# Redesigning a three-stranded grip: substitutions in a 66-residue minibinder

The target is a bacterial Activator of Hsp90 ATPase homologue 1/2-like C-terminal domain-containing protein; the sequence shown may be one domain of it. The structures and the changes in binding described here are all computed by a model, not measured.

Target sequence: MKTQIGPLHVRRSAWIGAPPERVWPHFESFEAFNAWYGTGHRLIEYEPQVGGMVVTHAVADSKPGEALVFSGRVLVCDPPLELTFEQDWLGHGWLAPAKITMLLTPVNGGTLVEIIHHGFEATSTSPGEELNGFEAGWDNHHVLRLRELVEGG

Starting binder sequence: MKIKVLFQGEPLVIPVDSSVEELYKEFRQKAIDKIDNGYDVIRGFTANLVNDTEILAKMKLNIKKR

Structure prediction before any mutation:
Amino acid sequence: MKTQIGPLHVRRSAWIGAPPERVWPHFESFEAFNAWYGTGHRLIEYEPQVGGMVVTHAVADSKPGEALVFSGRVLVCDPPLELTFEQDWLGHGWLAPAKITMLLTPVNGGTLVEIIHHGFEATSTSPGEELNGFEAGWDNHHVLRLRELVEGG
Amino acid sequence: MKIKVLFQGEPLVIPVDSSVEELYKEFRQKAIDKIDNGYDVIRGFTANLVNDTEILAKMKLNIKKR
């Protein structure tokens, strides 16, 4: 793993019954990534290379009809093991972006997939409040959708 | 910084000088051991501030025999 993970983070993970080389194709294009990561929010841009953009839109309960915009550049793209990208909340006032790291670890002939939302220490002087807002939104559905695609394919 | 742990929603006693990294590595290794023994594993982990000097780590592990 090429990315350091600070103490404040959220992780969601599952085991997939296929090696990383069979999982990584689902990271290789907008269409492939959107099929699992674009559920629950909209994937707008996805360029899986260092310096490429990752952009998603979500809906805020407090302002119906207004999209929350998350945008950042890929920092690490190390097939078939790691994707890390910045995630800035545009217009929210963060001092620096958070990060999302996706790790594929070979385990017992399959893959332990981990999605890690981290780097909140740099976003504001109240990083616990920032993380708390995202913790409730993270469940296992993305990793389980990815597993469905890999194991069903 | 003081760390408290919930495992499956219940308090877990930990060594006084534990770090979030050490706690996660142990939790991750337990999941790997289950996978190696024929279990399917789905996990959640969160570590967050509850005040300026205290972190709460929450660990959930769902396993099923493969």

The binder uses two main surfaces. Its strand 2 (roughly Val41 to Leu49) pairs with the target strand running from His9 to Trp15, while side chains on that strand also reach the target helices around Gly128 to Glu135 and Leu144 to Arg147. Its helix 1 lies over target residues Thr105, Val107, Leu112 and Glu114. Each design below is compared with the incumbent, the best design so far, and replaces it only if predicted to be better.

## I42M with A47L

Together, I42M and A47L are predicted to be strongly deleterious. Both positions are on strand 2. In the incumbent, Ile42 packs against the target's Asn140, Leu144 and Arg147, and Ala47 pairs backbone to backbone with His9. With both side chains replaced, the model no longer settles on a reliable arrangement, so there are no new contacts to interpret. The pair also leaves open which substitution matters more.

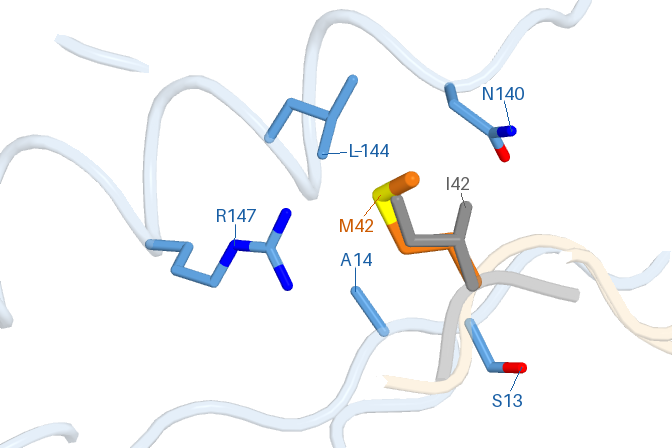
The I42M site, with the old side chain in gray, the new one in orange and the target's Ser13, Ala14, Asn140, Leu144 and Arg147 in blue. These views use one predicted model apiece and draw its polar contacts as dashes; the text follows the consensus of the predictions, so the two can differ.

## A47S with N48Y

The pair A47S and N48Y is predicted to destabilize the complex. Ser47 keeps the backbone pairing with His9 and adds hydrogen bonds to the backbone of Pro7 and His9. Next door, Asn48 had hydrogen-bonded to the backbone of Gly128 and packed on Gly128 and Leu131. Tyr48 instead packs on Leu131 and Asn132 and hydrogen-bonds to Asn132. Contact with Gly128 is gone, from Leu49 as well, perhaps because tyrosine is much bulkier than asparagine.

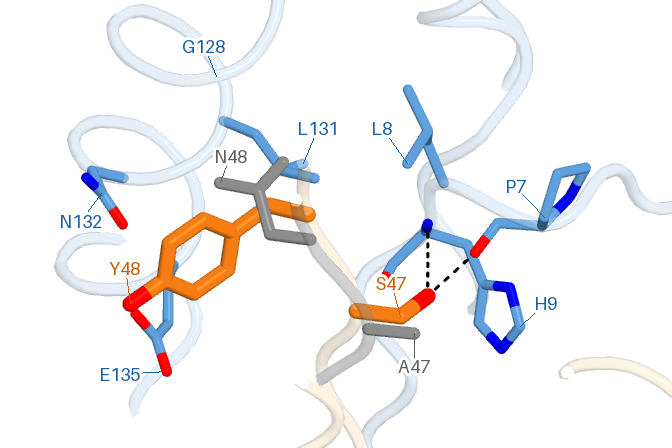
The N48Y and A47S sites, with the target's Pro7, Leu8, His9, Gly128, Leu131, Asn132 and Glu135.

## R66Q

Replacing the last residue of the chain, R66Q is predicted to be deleterious. Arg66 sits in a loop and packs against the target's Trp15. Gln66 makes only marginal contact with that ring, and a new contact between the binder's Arg43 and Ser13 does not make up the difference. Glutamine is shorter than arginine and uncharged, which probably makes it a weaker partner for a large aromatic surface.

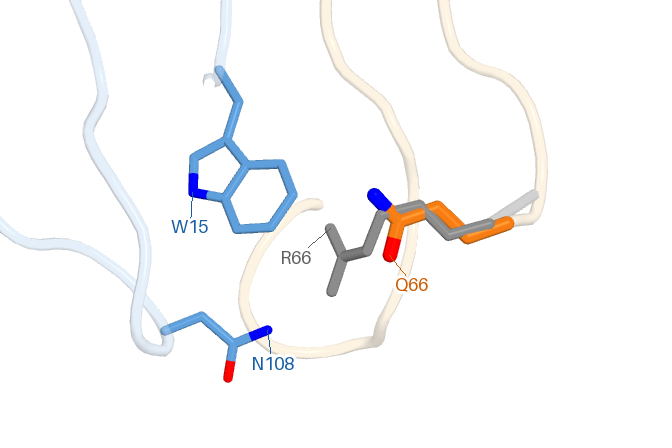
The R66Q site, with the target's Trp15 and Asn108.

## I35L

I35L, on helix 1, is predicted to destabilize the complex. Ile35 packs on Trp15 and Val107, and its backbone hydrogen-bonds to Asn108. Leu35 keeps Trp15 and touches Asn108, but loses Val107 and the backbone hydrogen bond. Asp36 gains a hydrogen bond to Asn108, while Arg28 loses its bonds to both Thr105 and Glu114. Leucine is as greasy as isoleucine and the same size, so the shape of the side chain is the likelier issue.

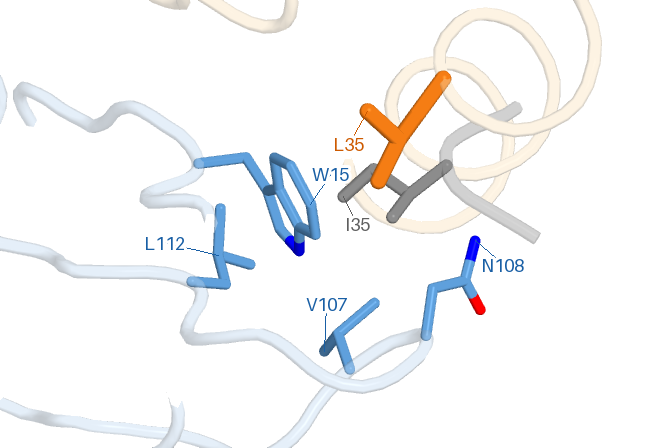
The I35L site, with the target's Trp15, Val107, Asn108 and Leu112.

## T46V

For T46V, the prediction is a large loss. Thr46, on strand 2, hydrogen-bonds to the target's Glu135 and packs against it. Valine is close to threonine in size but has no hydroxyl group, so it cannot make that bond. The model finds no dependable pose for this variant, which suggests, without proving, that the polar contact matters here.

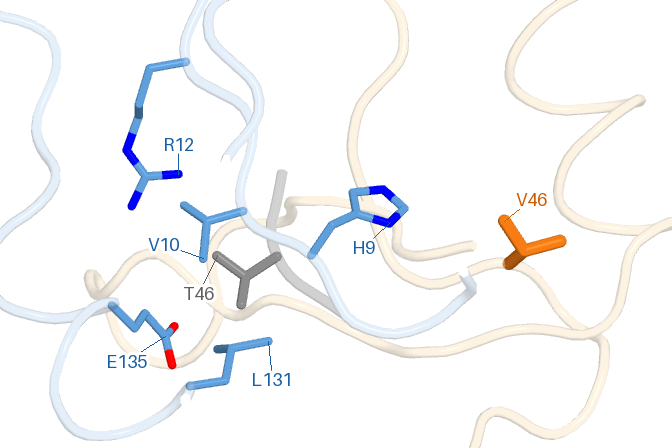
The T46V site, with the variant laid onto the earlier design's pose and the target's His9, Val10, Arg12, Leu131 and Glu135.

## A47M

A47M is predicted to be highly deleterious. Met47 preserves the backbone pairing with His9 and even packs against that residue, as Ala47 did not. The losses are next door: Thr46 gives up its hydrogen bond to Glu135, and Asn48 gives up its hydrogen bond and packing at Gly128. A plausible reading is that the long side chain needs room that the neighboring contacts were using.

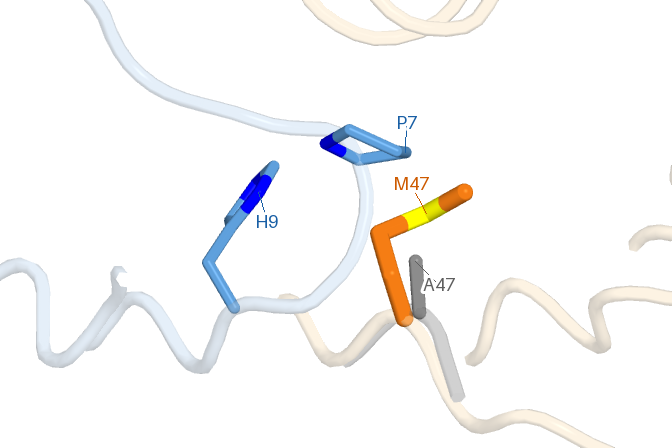
The A47M site, with the target's Pro7 and His9.

## I35F with I55V

I35F and I55V, made together, are predicted to destabilize the complex severely. Phe35 still packs on Trp15 but loses Val107 and the backbone hydrogen bond to Asn108. On strand 3, Ile55 had packed on Leu8, and the smaller Val55 has no lasting contact with the target. Val41 also loses its backbone pairing with Trp15. The two effects cannot be separated, though Leu35 lost the same Val107 and Asn108 interactions.

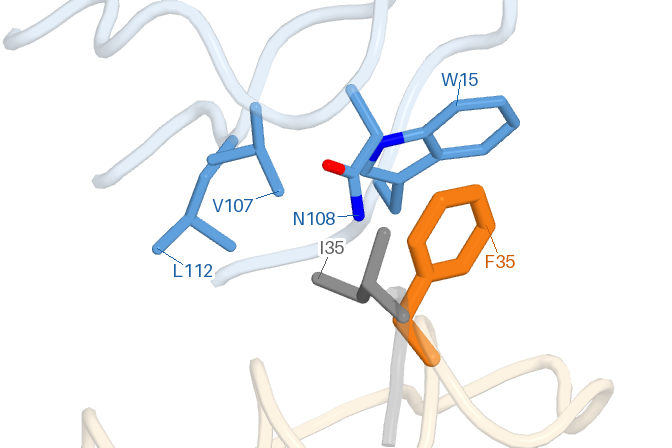
The I35F site, with the target's Trp15, Val107, Asn108 and Leu112.

## R28K

R28K is predicted to be beneficial, and Lys28 is carried forward. On helix 1, Arg28 hydrogen-bonds to Thr105, packs on Leu112 and forms a salt bridge with Glu114. Lysine is also positively charged, and it keeps all three interactions while adding packing on Thr105 and Glu114. Tyr24 now packs on Glu114 too. These are modest gains, and they may not be the whole explanation.

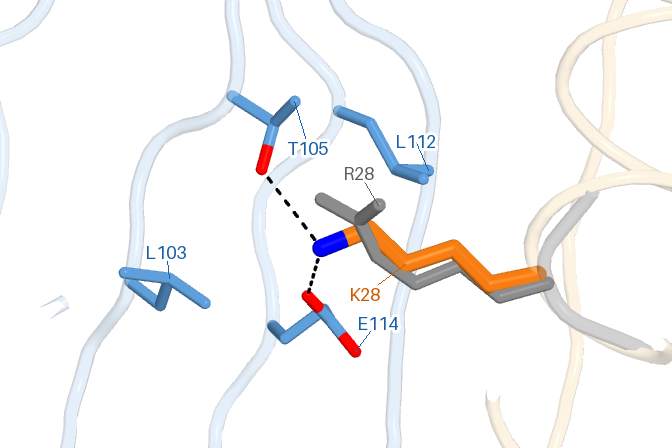
The R28K site, with the target's Leu103, Thr105, Leu112 and Glu114.

## Y24P with I35M

Against the new incumbent, Y24P plus I35M is predicted to be strongly deleterious. Tyr24 packs on Arg11 and Glu114 and hydrogen-bonds to Glu114; Pro24 retains only Arg11. Met35 keeps Trp15 but loses Val107 and the backbone bond to Asn108. A new salt bridge from Arg66 to Glu151 does not compensate. Proline is a poor fit within a helix, so it may well disturb more than its own contacts, but the pair does not isolate it.

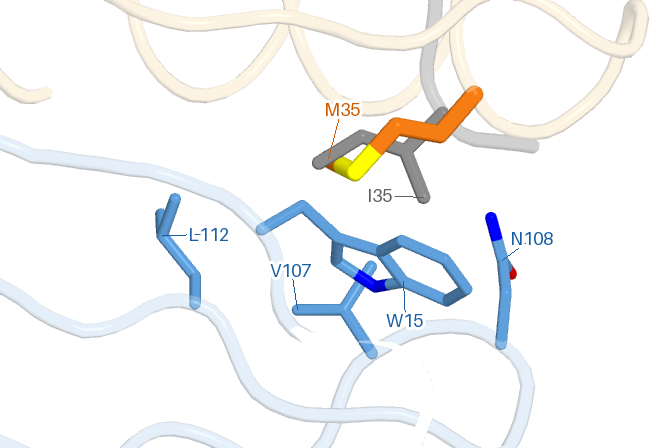
The I35M site, with the target's Trp15, Val107, Asn108 and Leu112.

## K28R with N48R

K28R and N48R in combination are predicted to cause a large loss. The first simply restores the original arginine, which keeps the Thr105 hydrogen bond and the Glu114 salt bridge. Arg48 gains a salt bridge with Glu135 and a hydrogen bond to Asn132, but gives up Gly128, and both Leu49 and Ile55 lose packing. A favorable new charge pair is evidently not enough, perhaps because arginine is too large to keep asparagine's place beside Gly128.

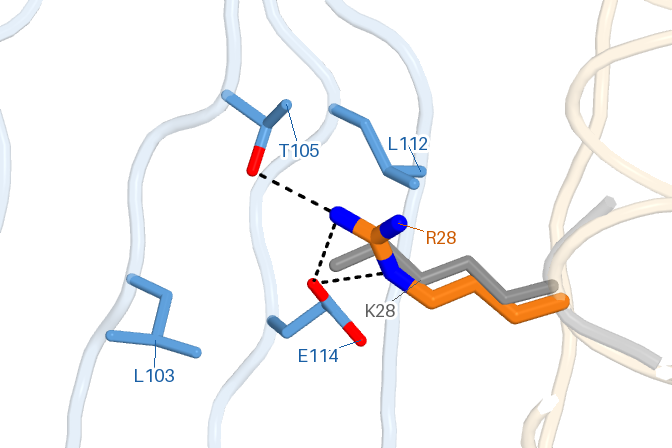
The K28R site, with the target's Leu103, Thr105, Leu112 and Glu114.

## L12K with I42V

The pair L12K and I42V is predicted to stabilize the complex, and both substitutions join the incumbent. Residue 12 lies in a loop and touches the target neither before nor after. Val42 still packs on Asn140 but no longer on Leu144 or Arg147, and Lys28 loses its packing on Glu114. The listed contacts therefore shrink while the prediction improves. They do not explain the gain, nor show which substitution supplies it.

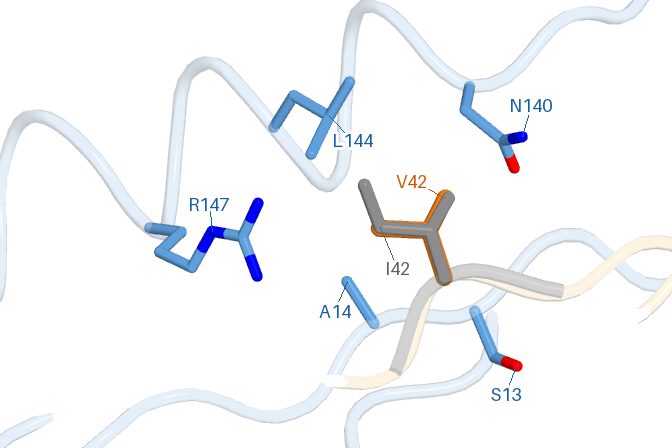
The I42V site, with the target's Ser13, Ala14, Asn140, Leu144 and Arg147.

## I32A with I35F

I32A and I35F together are predicted to be severely deleterious. Ile32 packs on Val107, and the much smaller Ala32 reaches nothing on the target. Phe35 again holds Trp15 but loses Val107 and the backbone bond to Asn108. With both isoleucines gone, Val107 has lost its greasy partners on helix 1, a likely contributor to the result. Lys28 also loses its contacts with Thr105.

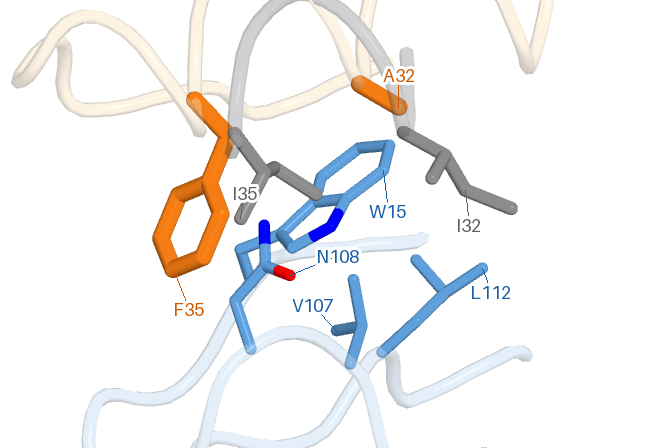
The I35F and I32A sites, with the target's Trp15, Val107, Asn108 and Leu112.

## R43W with N48Y

A large destabilization is predicted for R43W combined with N48Y. Arg43 pairs with Ser13 through its backbone, hydrogen-bonds to it as well, and forms a salt bridge with Glu114. Trp43 keeps both links to Ser13 and packs on Leu112, but being uncharged it loses the salt bridge. Tyr48 once more trades Gly128 for Asn132. Lys28 loses Thr105, and the two substitutions' shares of the damage stay unresolved.

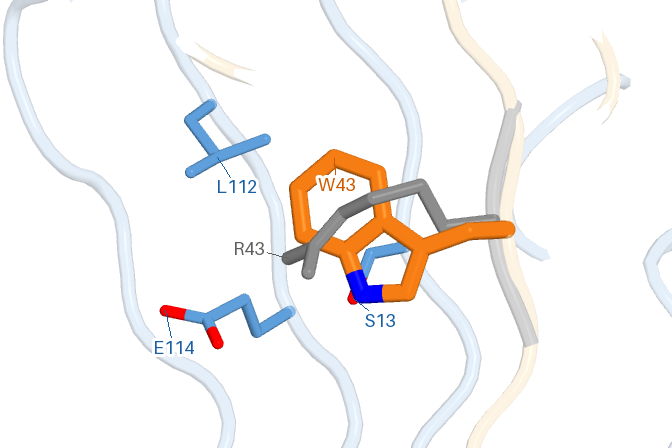
The R43W site, with the target's Ser13, Leu112 and Glu114.

## Y24F

Y24F is predicted to be strongly deleterious. This is a clean test, since the two side chains differ only by tyrosine's hydroxyl group. Phe24 still packs on Arg11, but the hydrogen bond to Glu114 and the packing against it are gone. The likeliest reason is that a charged glutamate is left facing a ring with no polar group to offer it.

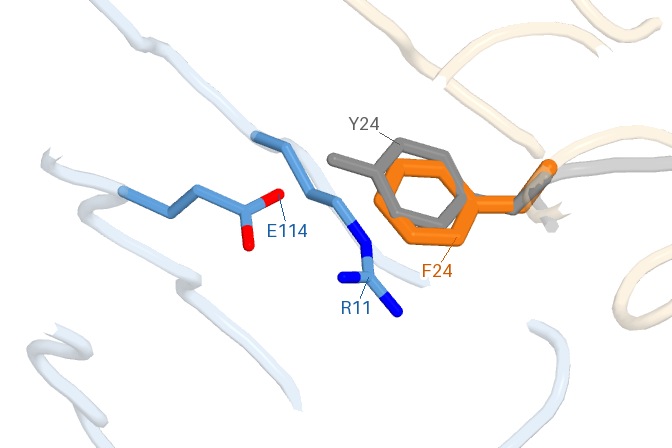
The Y24F site, with the target's Arg11 and Glu114.

## R43T

R43T is predicted to be beneficial, and Thr43 is carried forward. It keeps the backbone pairing and the hydrogen bond with Ser13 while losing the salt bridge with Glu114. That bridge seems dispensable here, possibly because Lys28 still supplies a positive charge to the same glutamate. Lys28 regains packing on Glu114, though it loses Thr105 packing, and Tyr24 no longer packs on Glu114. The contacts alone do not account for the improvement.

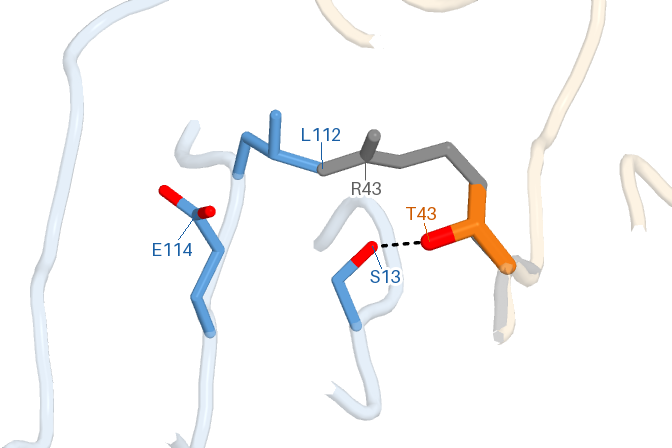
The R43T site, with the target's Ser13, Leu112 and Glu114.

## A47E

A47E is predicted to be deleterious. Glu47 keeps the backbone pairing with His9 and packs on Pro7 and His9, and Tyr24 gains a hydrogen bond to Arg11. Against that, Leu49 loses Gly128 and Ile55 loses Leu8. As with Met47, a larger side chain gains contact locally while neighbors lose theirs, so size is a reasonable suspect.

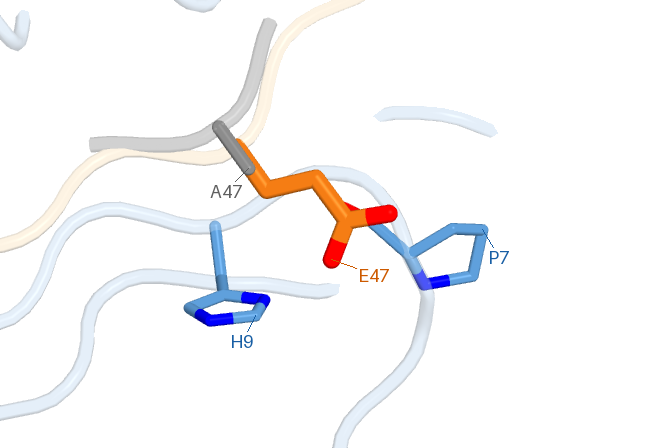
The A47E site, with the target's Pro7 and His9.

## The final design

The best design overall carries L12K, R28K, I42V and R43T, and is predicted to bind far better than the starting binder.

Final binder sequence: MKIKVLFQGEPKVIPVDSSVEELYKEFKQKAIDKIDNGYDVVTGFTANLVNDTEILAKMKLNIKKR

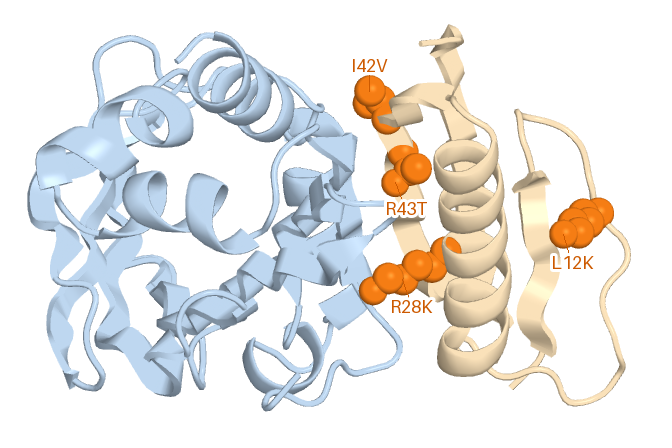
The whole final complex, with the target in pale blue, the binder in pale orange and the side chains that differ from the start as orange spheres.

## What this target wants from a binder

The predictions favor a strand that pairs with His9 to Trp15 and carries compact side chains. At position 47, alanine is preferred: methionine and glutamate each lose on their own, and leucine and serine lose in pairs. Position 46 calls for threonine, whose hydroxyl can serve Glu135. At 48, asparagine beside Gly128 looks best, although tyrosine and arginine were tried only alongside other substitutions. Threonine is favored over arginine at 43, provided the links to Ser13 remain. Valine at 42 is acceptable, but its own contribution is unknown.

On the helix, the predictions favor tyrosine at 24 and lysine at 28, both facing Glu114. Position 35 wants isoleucine against Trp15 and Val107: leucine loses alone, while phenylalanine and methionine lose in combination. Isoleucine at 32 and 55 makes sensible greasy contacts, but neither was tested alone. At the chain's end, arginine is favored over glutamine against Trp15.

What to avoid, on these predictions, is bulk at 47, loss of the hydroxyl at 24 or 46, and trading the snug contact at Gly128 for new bonds nearby. Counting contacts is not a safe guide either: two of the predicted gains came with fewer listed interactions at the substituted positions.